Student: Which surface does this 94-residue minibinder cover on its target, the hydrogenase maturation factor HypA from Sporolactobacillus?

Target: MHEMGLMEDAIQIVSEDAEKHGFRNIDSVTLIVGDLSNVLPDALQFAFEAIKRSGESPLLSAQTRLDLIRERGRAKCTVCEIEYEPTQYLAICPECGMPFGVLLSGETFKIESYEGS

Starting binder: KKKKKVKLDDDLAAVAFDAFEPRFQAQMGAYETLLAAVRGEDVDEEDELAPKFERYQPHLSDEKLEAIKDFLETQKAERRAKYERLLRLRLERQ

Co-folded model of the target and the binder:
Amino acid sequence: MHEMGLMEDAIQIVSEDAEKHGFRNIDSVTLIVGDLSNVLPDALQFAFEAIKRSGESPLLSAQTRLDLIRERGRAKCTVCEIEYEPTQYLAICPECGMPFGVLLSGETFKIESYEGS
Amino acid sequence: KKKKKVKLDDDLAAVAFDAFEPRFQAQMGAYETLLAAVRGEDVDEEDELAPKFERYQPHLSDEKLEAIKDFLETQKAERRAKYERLLRLRLERQ
Repeated sequence: MHEMGLMEDAIQIVSEDAEKHGFRNIDSVTLIVGDLSNVLPDALQFAFEAIKRSGESPLLSAQTRLDLIRERGRAKCTVCEIEYEPTQYLAICPECGMPFGVLLSGETFKIESYEGS
Repeated sequence: KKKKKVKLDDDLAAVAFDAFEPRFQAQMGAYETLLAAVRGEDVDEEDELAPKFERYQPHLSDEKLEAIKDFLETQKAERRAKYERLLRLRLERQ
């Protein structure tokens, strides 16, 4: 599953940083997932729970939380000057039907933060 | 036992590059087709966007046509730059 590899990589990054800080536990991980990132939040959550159960990530416990912040997709048509929520990466304007939208948000996929202890 | 929040702000887009690339290529193709249509150049006979634009174009002011041209040129450049940056970052992580 695509999101399994993404989640494994995100946890590796967080774990390496947590070790540098001397943390013995990761209490939470917060990711930002944009509507247009082509990353599925439910699949990420499923992957996270599977990785927790595997025990392969020693800084994770059953209590470790994955918090997902949704970044809504927004675009503005350069011709019609309306803002809209695009349904796909090529931001088709609902008024004129043409892909003249500048994407304002929705492409983000990143680790925002984590909590360690 | 005190919890501490660490802000990483770590962009994972390069990790997800395989999902990005085909959408990028489709977007570039659409912009290239429309830019050719705005310029009056030959377009792919199988393309669906150019005929739609050609019906739309007569209703646009010269100012809007110029804005569309500027948009297409700018977006092509910016999306190409993002593609190249993500590809470089992906190769560095391998």

Tutor: It covers the target's N-terminal helix, its C-terminal strand, and loops that include Y89, L90 and M98 to F100. All structures and outcomes here are computed predictions, with nothing measured in a lab. Each candidate is made from the current lead, initially the starting binder.

Student: Could K4E weaken the interaction with the target?

Tutor: Unlikely; predicted binding stays similar, so the mutation is not kept. In the binder's first strand, either residue rests against target F23 and forms a backbone hydrogen bond with target G116. Neither contact appears to need a particular charge.

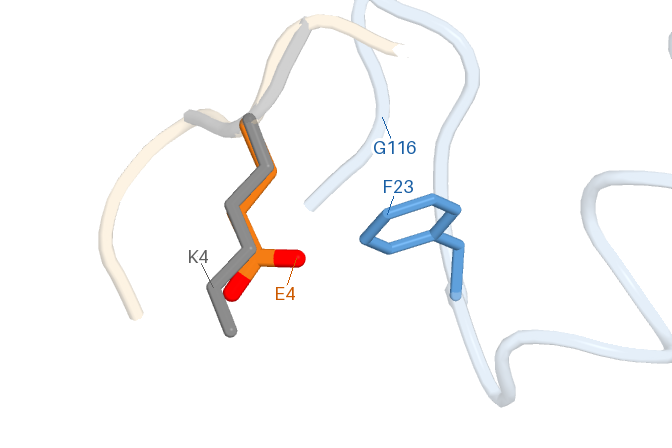
K4E beside target F23 and G116, with the old side chain gray, the new one orange and target residues blue. Each close-up shows one of several predicted models, with close polar atoms joined by dashes; a bond that most other predictions lack is treated as absent in the text.

Student: Should R23E be avoided?

Tutor: Not necessarily; it is predicted to be neutral, and the current lead stands. In the binder's first helix, arginine hydrogen-bonds to the backbone of target L36 and touches target N38 and Y89. Glutamate keeps only the Y89 contact, suggesting the others are dispensable.

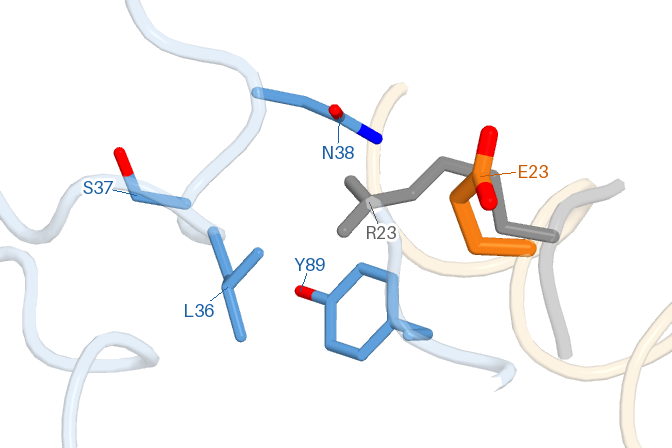
R23E with target L36, S37, N38 and Y89.

Student: How would you rate K4R+L12F for affinity: positive, negative or null?

Tutor: Null is the prediction, so neither is kept. Binder R4 adds a hydrogen bond to the backbone of target H21. In the first helix, F12 trades leucine's contacts with target F109 and K110 for I13 and D17, while still touching I111. Gains and losses may cancel.

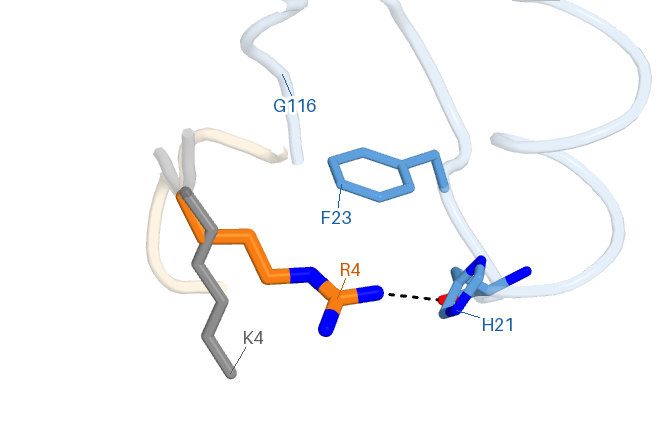
K4R with target H21, F23 and G116.

Student: Which binds more tightly, the L72D candidate or the current lead?

Tutor: The current lead, by a wide predicted margin. L72, in the binder's third helix, lies against target F100, whereas aspartate finds no stable partner. A charge is probably costly beside that aromatic ring.

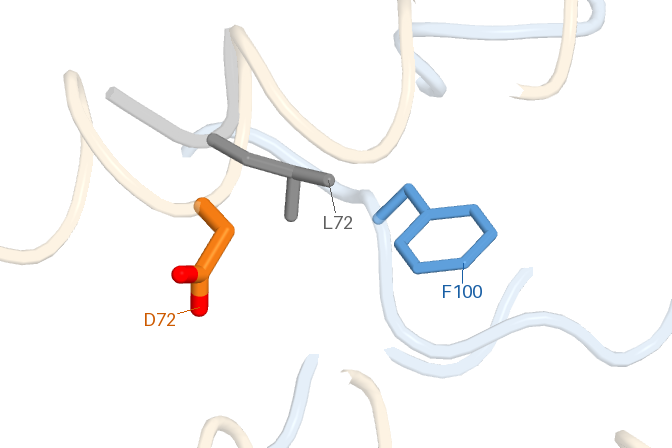
L72D with target F100.

Student: Which way does affinity move with K1G+R79P?

Tutor: Sharply downward, as modelled. Binder R79 loses its hydrogen bond to target Y89 and its salt bridge with target E107, while the binder's first residue now only grazes target S117. Proline may also distort the third helix, making it the likelier cause, though the mutations are not separated.

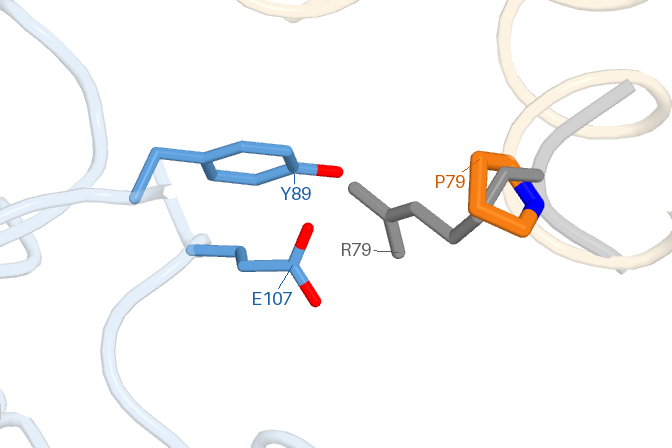
R79P with target Y89 and E107.

Student: Could F20W+F53I weaken the interaction?

Tutor: Yes, weaker binding is predicted. In the binder's first helix, F20 rests on target Y89, but tryptophan merely brushes target E107. In the second helix, F53 covers target M98 and F100, while isoleucine scarcely reaches M98. Both replacements are hydrophobic, so shape probably matters at one or both sites.

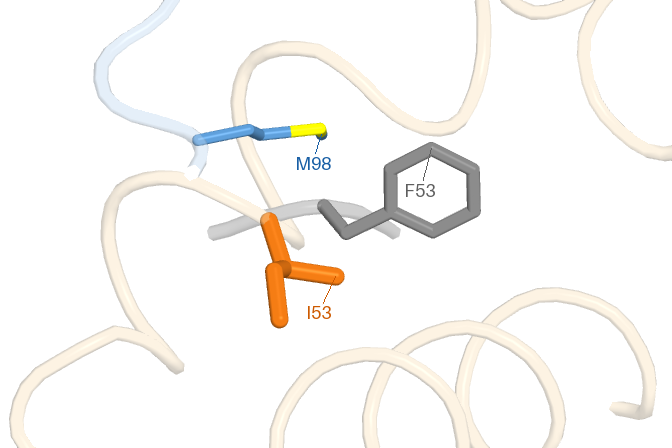
F53I near target M98, with the old binder laid onto the new pose.

Student: Should D9A+Y56R be avoided?

Tutor: Yes, predicted binding drops. Binder D9, in the second strand, forms a salt bridge with target K110 and backbone hydrogen bonds with target I111 and E112; alanine holds none of them. In the second helix, R56 gains a hydrogen bond to the backbone of target C96 but loses tyrosine's contact with target M98. Either loss could be responsible.

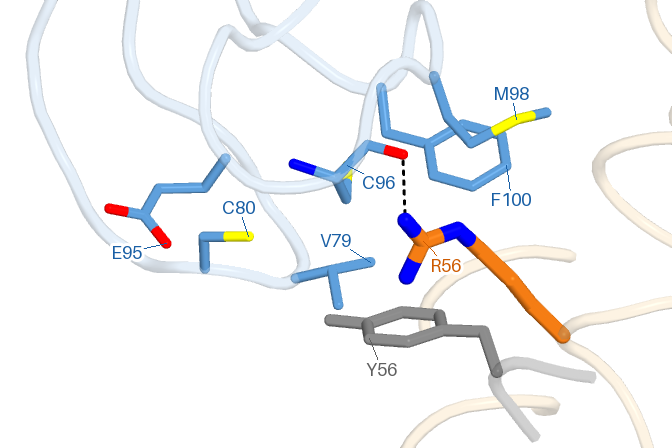
Y56R with target V79, C96, M98 and F100.

Student: Is L49W positive, negative or null for affinity?

Tutor: Positive, by prediction, and this candidate becomes the current lead. Leucine in the binder's second helix touches only target P99, while tryptophan also reaches target L90, I92 and M98. Its broad ring probably covers this hydrophobic patch more fully. A salt bridge also appears between binder K64 and target E81.

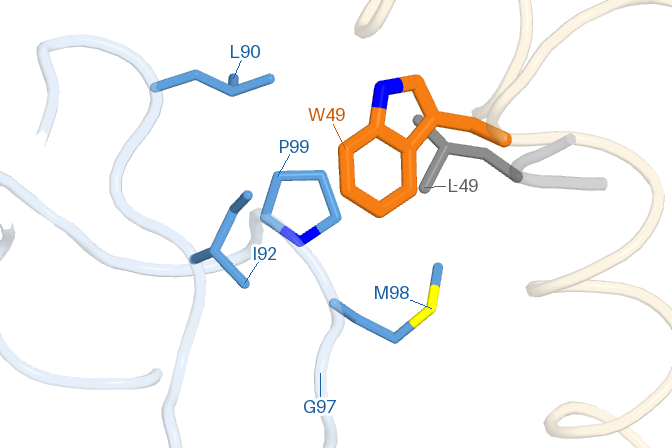
L49W with target L90, I92, M98 and P99.

Student: Compare D9H+F71H with the current lead: which binds more tightly?

Tutor: The current lead is expected to, by far. Binder H9 keeps a backbone hydrogen bond with target I111 but loses the links to K110 and E112. In the third helix, F71 spans target T78 and F100 to V102; the more polar histidine hydrogen-bonds to the F100 backbone but lets go of G101 and V102. Both mutations may contribute.

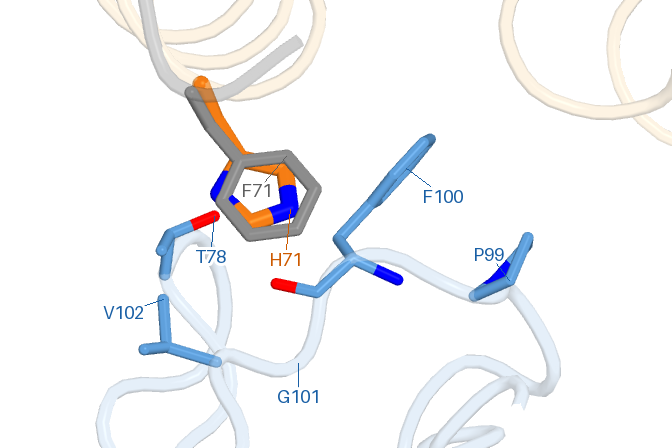
F71H with target T78, F100, G101 and V102.

Student: Where does affinity go with Q27F+L60Y?

Tutor: Downward, in the prediction. In the binder's first helix, F27 keeps target Y89 and adds L90, while loop residue Y60 settles on target V79, which leucine hardly reaches. Yet binder Y56 loses target C96 and F100, and binder K64 loses its salt bridge. The larger rings may unsettle packing elsewhere.

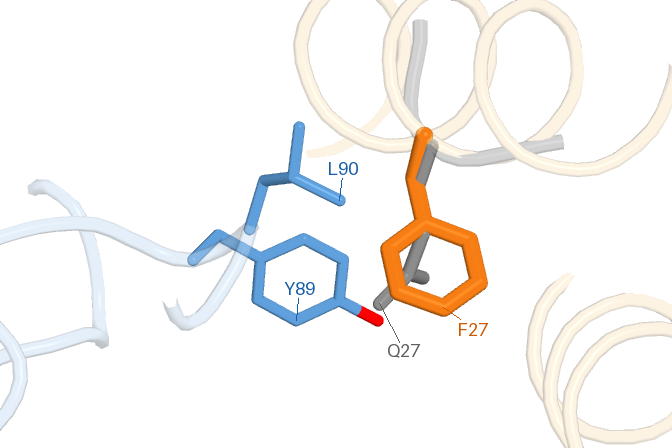
Q27F with target Y89 and L90.

Student: Could Q27V+L60E weaken the interaction?

Tutor: Yes, it is expected to. Binder V27 also adds target L90, but E60 has no lasting contact, and binder K64 loses its bonds to target V79 and E81. Both candidates that alter this pair fare worse, without revealing which position is responsible.

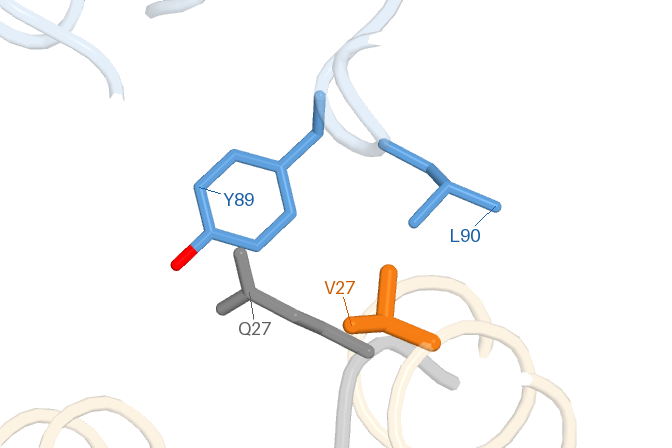
Q27V with target Y89 and L90.

Student: Is V15M+F53D something to avoid?

Tutor: Yes, computed binding falls steeply. Binder D53 abandons target M98 and F100, and binder W49 and Y56 lose contacts too. In the first helix, M15 keeps target D9 and exchanges target L6 for I13. A charge facing the hydrophobic patch is the likelier cause, although methionine may share the blame.

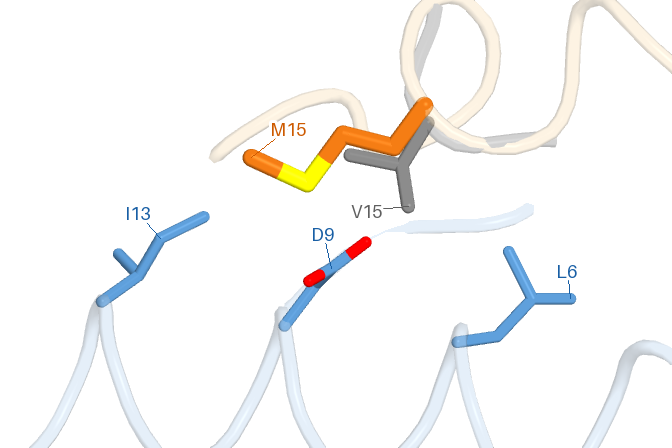
V15M with target L6, D9 and I13.

Student: Would you rate V15A+R23E as positive, negative or null?

Tutor: Positive for predicted affinity, so both join L49W in the current lead. Binder A15 only skims target L6 and D9, which valine contacts more fully. Binder E23 leaves target L36 and N38, lies against Q88 and Y89, and hydrogen-bonds to the Y89 backbone. That may help, but R23E alone looks neutral in the starting binder, so neither mutation can take sole credit.

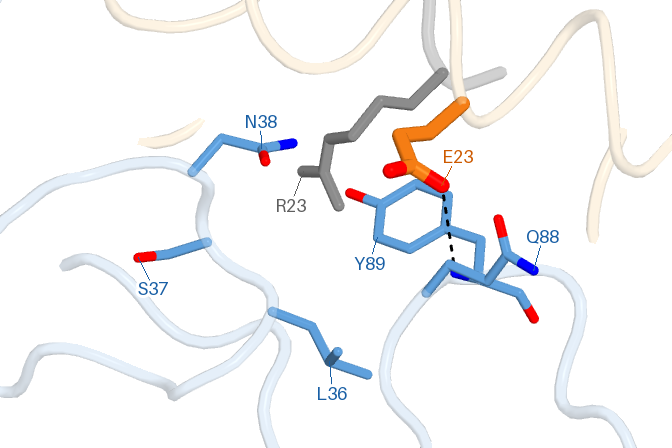
R23E with target L36, N38, Q88 and Y89.

Student: Which holds the target more tightly, V6I+I68V or the current lead?

Tutor: Neither; they are modelled as equivalent, and the current lead stays. In the binder's first strand, I6 preserves valine's contacts with target H21, F23 and Y114. In the third helix, V68 loses target V79 but retains F100. These conservative swaps seem tolerated together.

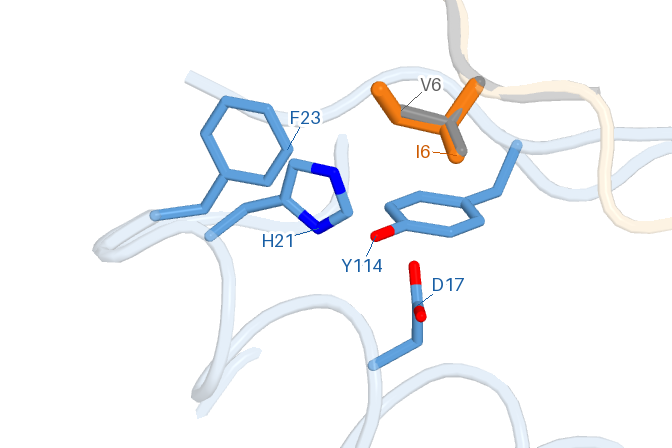
V6I with target D17, H21, F23 and Y114.

Student: In which direction does D9N+D10E move affinity?

Tutor: Nowhere, according to the prediction, so neither is kept. Binder N9 replaces the salt bridge to target K110 with a hydrogen bond and preserves the backbone pairing. Binder E10 touches target I13 and I111 just as aspartate does. Strand pairing may therefore matter more than the charge at position 9.

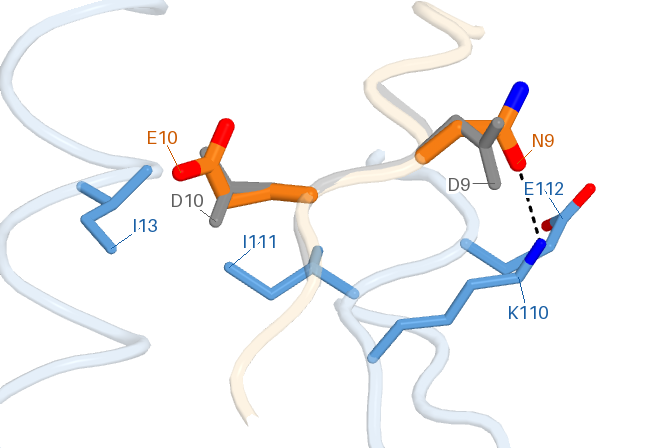
D9N+D10E with target I13, K110, I111 and E112.

Student: Could A16W+Y31I weaken the interaction?

Tutor: Yes, modelled binding weakens. Both sit in the binder's first helix. A16 fits against target L6, which tryptophan only grazes, and I31 loses tyrosine's contact with target L90. Binder L12 also loses its backbone hydrogen bond with target F109, perhaps because the bulky tryptophan shifts the helix, but the two effects are not separated.

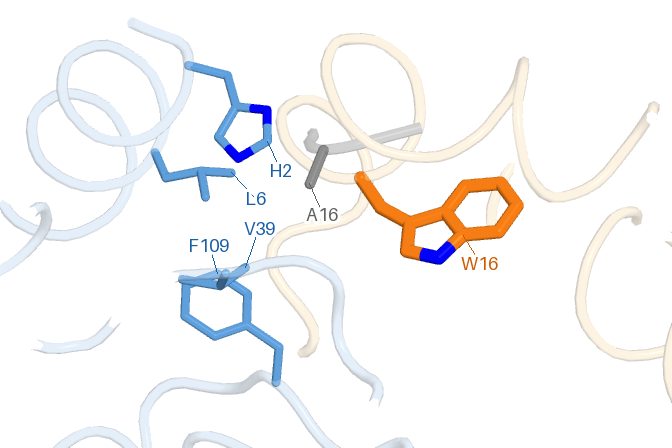
A16W with target H2, L6, V39 and F109.

Student: Which design comes out best overall?

Tutor: The one carrying V15A+R23E+L49W, which is predicted to bind better than the start and has a confidently modelled interface.

Final binder: KKKKKVKLDDDLAAAAFDAFEPEFQAQMGAYETLLAAVRGEDVDEEDEWAPKFERYQPHLSDEKLEAIKDFLETQKAERRAKYERLLRLRLERQ

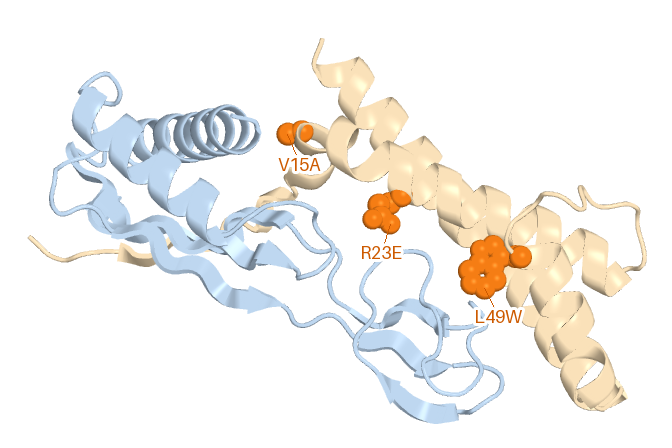
The final complex, with the target pale blue, the binder pale orange and the side chains of V15A+R23E+L49W as orange spheres.

Student: So what does this target want from a binder?

Tutor: The predictions favor broad hydrophobic cover of the target's L90, I92 and M98 to F100. The binder supplies aromatic rings at W49, F53, Y56 and F71, with aliphatic side chains at 68 and 72. Tryptophan at 49 is the only gain traced to a single mutation.

They also favor backbone pairing with the target's C-terminal strand, with aspartate or asparagine at binder position 9 and a branched hydrophobic residue at 6. Binder position 4 accepts either charge. The favored design keeps binder F20 against target Y89, Y31 against target L90 and R79 beside target E107, and combines A15 with E23.

The predictions argue against aspartate at binder position 72. Less certainly, because these mutations come paired with others, they disfavor aspartate or isoleucine at 53, histidine at 9 or 71, proline at 79, bulk at 16, and hydrophobic replacements at 27 alongside changes at 60. A new contact seems most useful when the surrounding interface stays intact.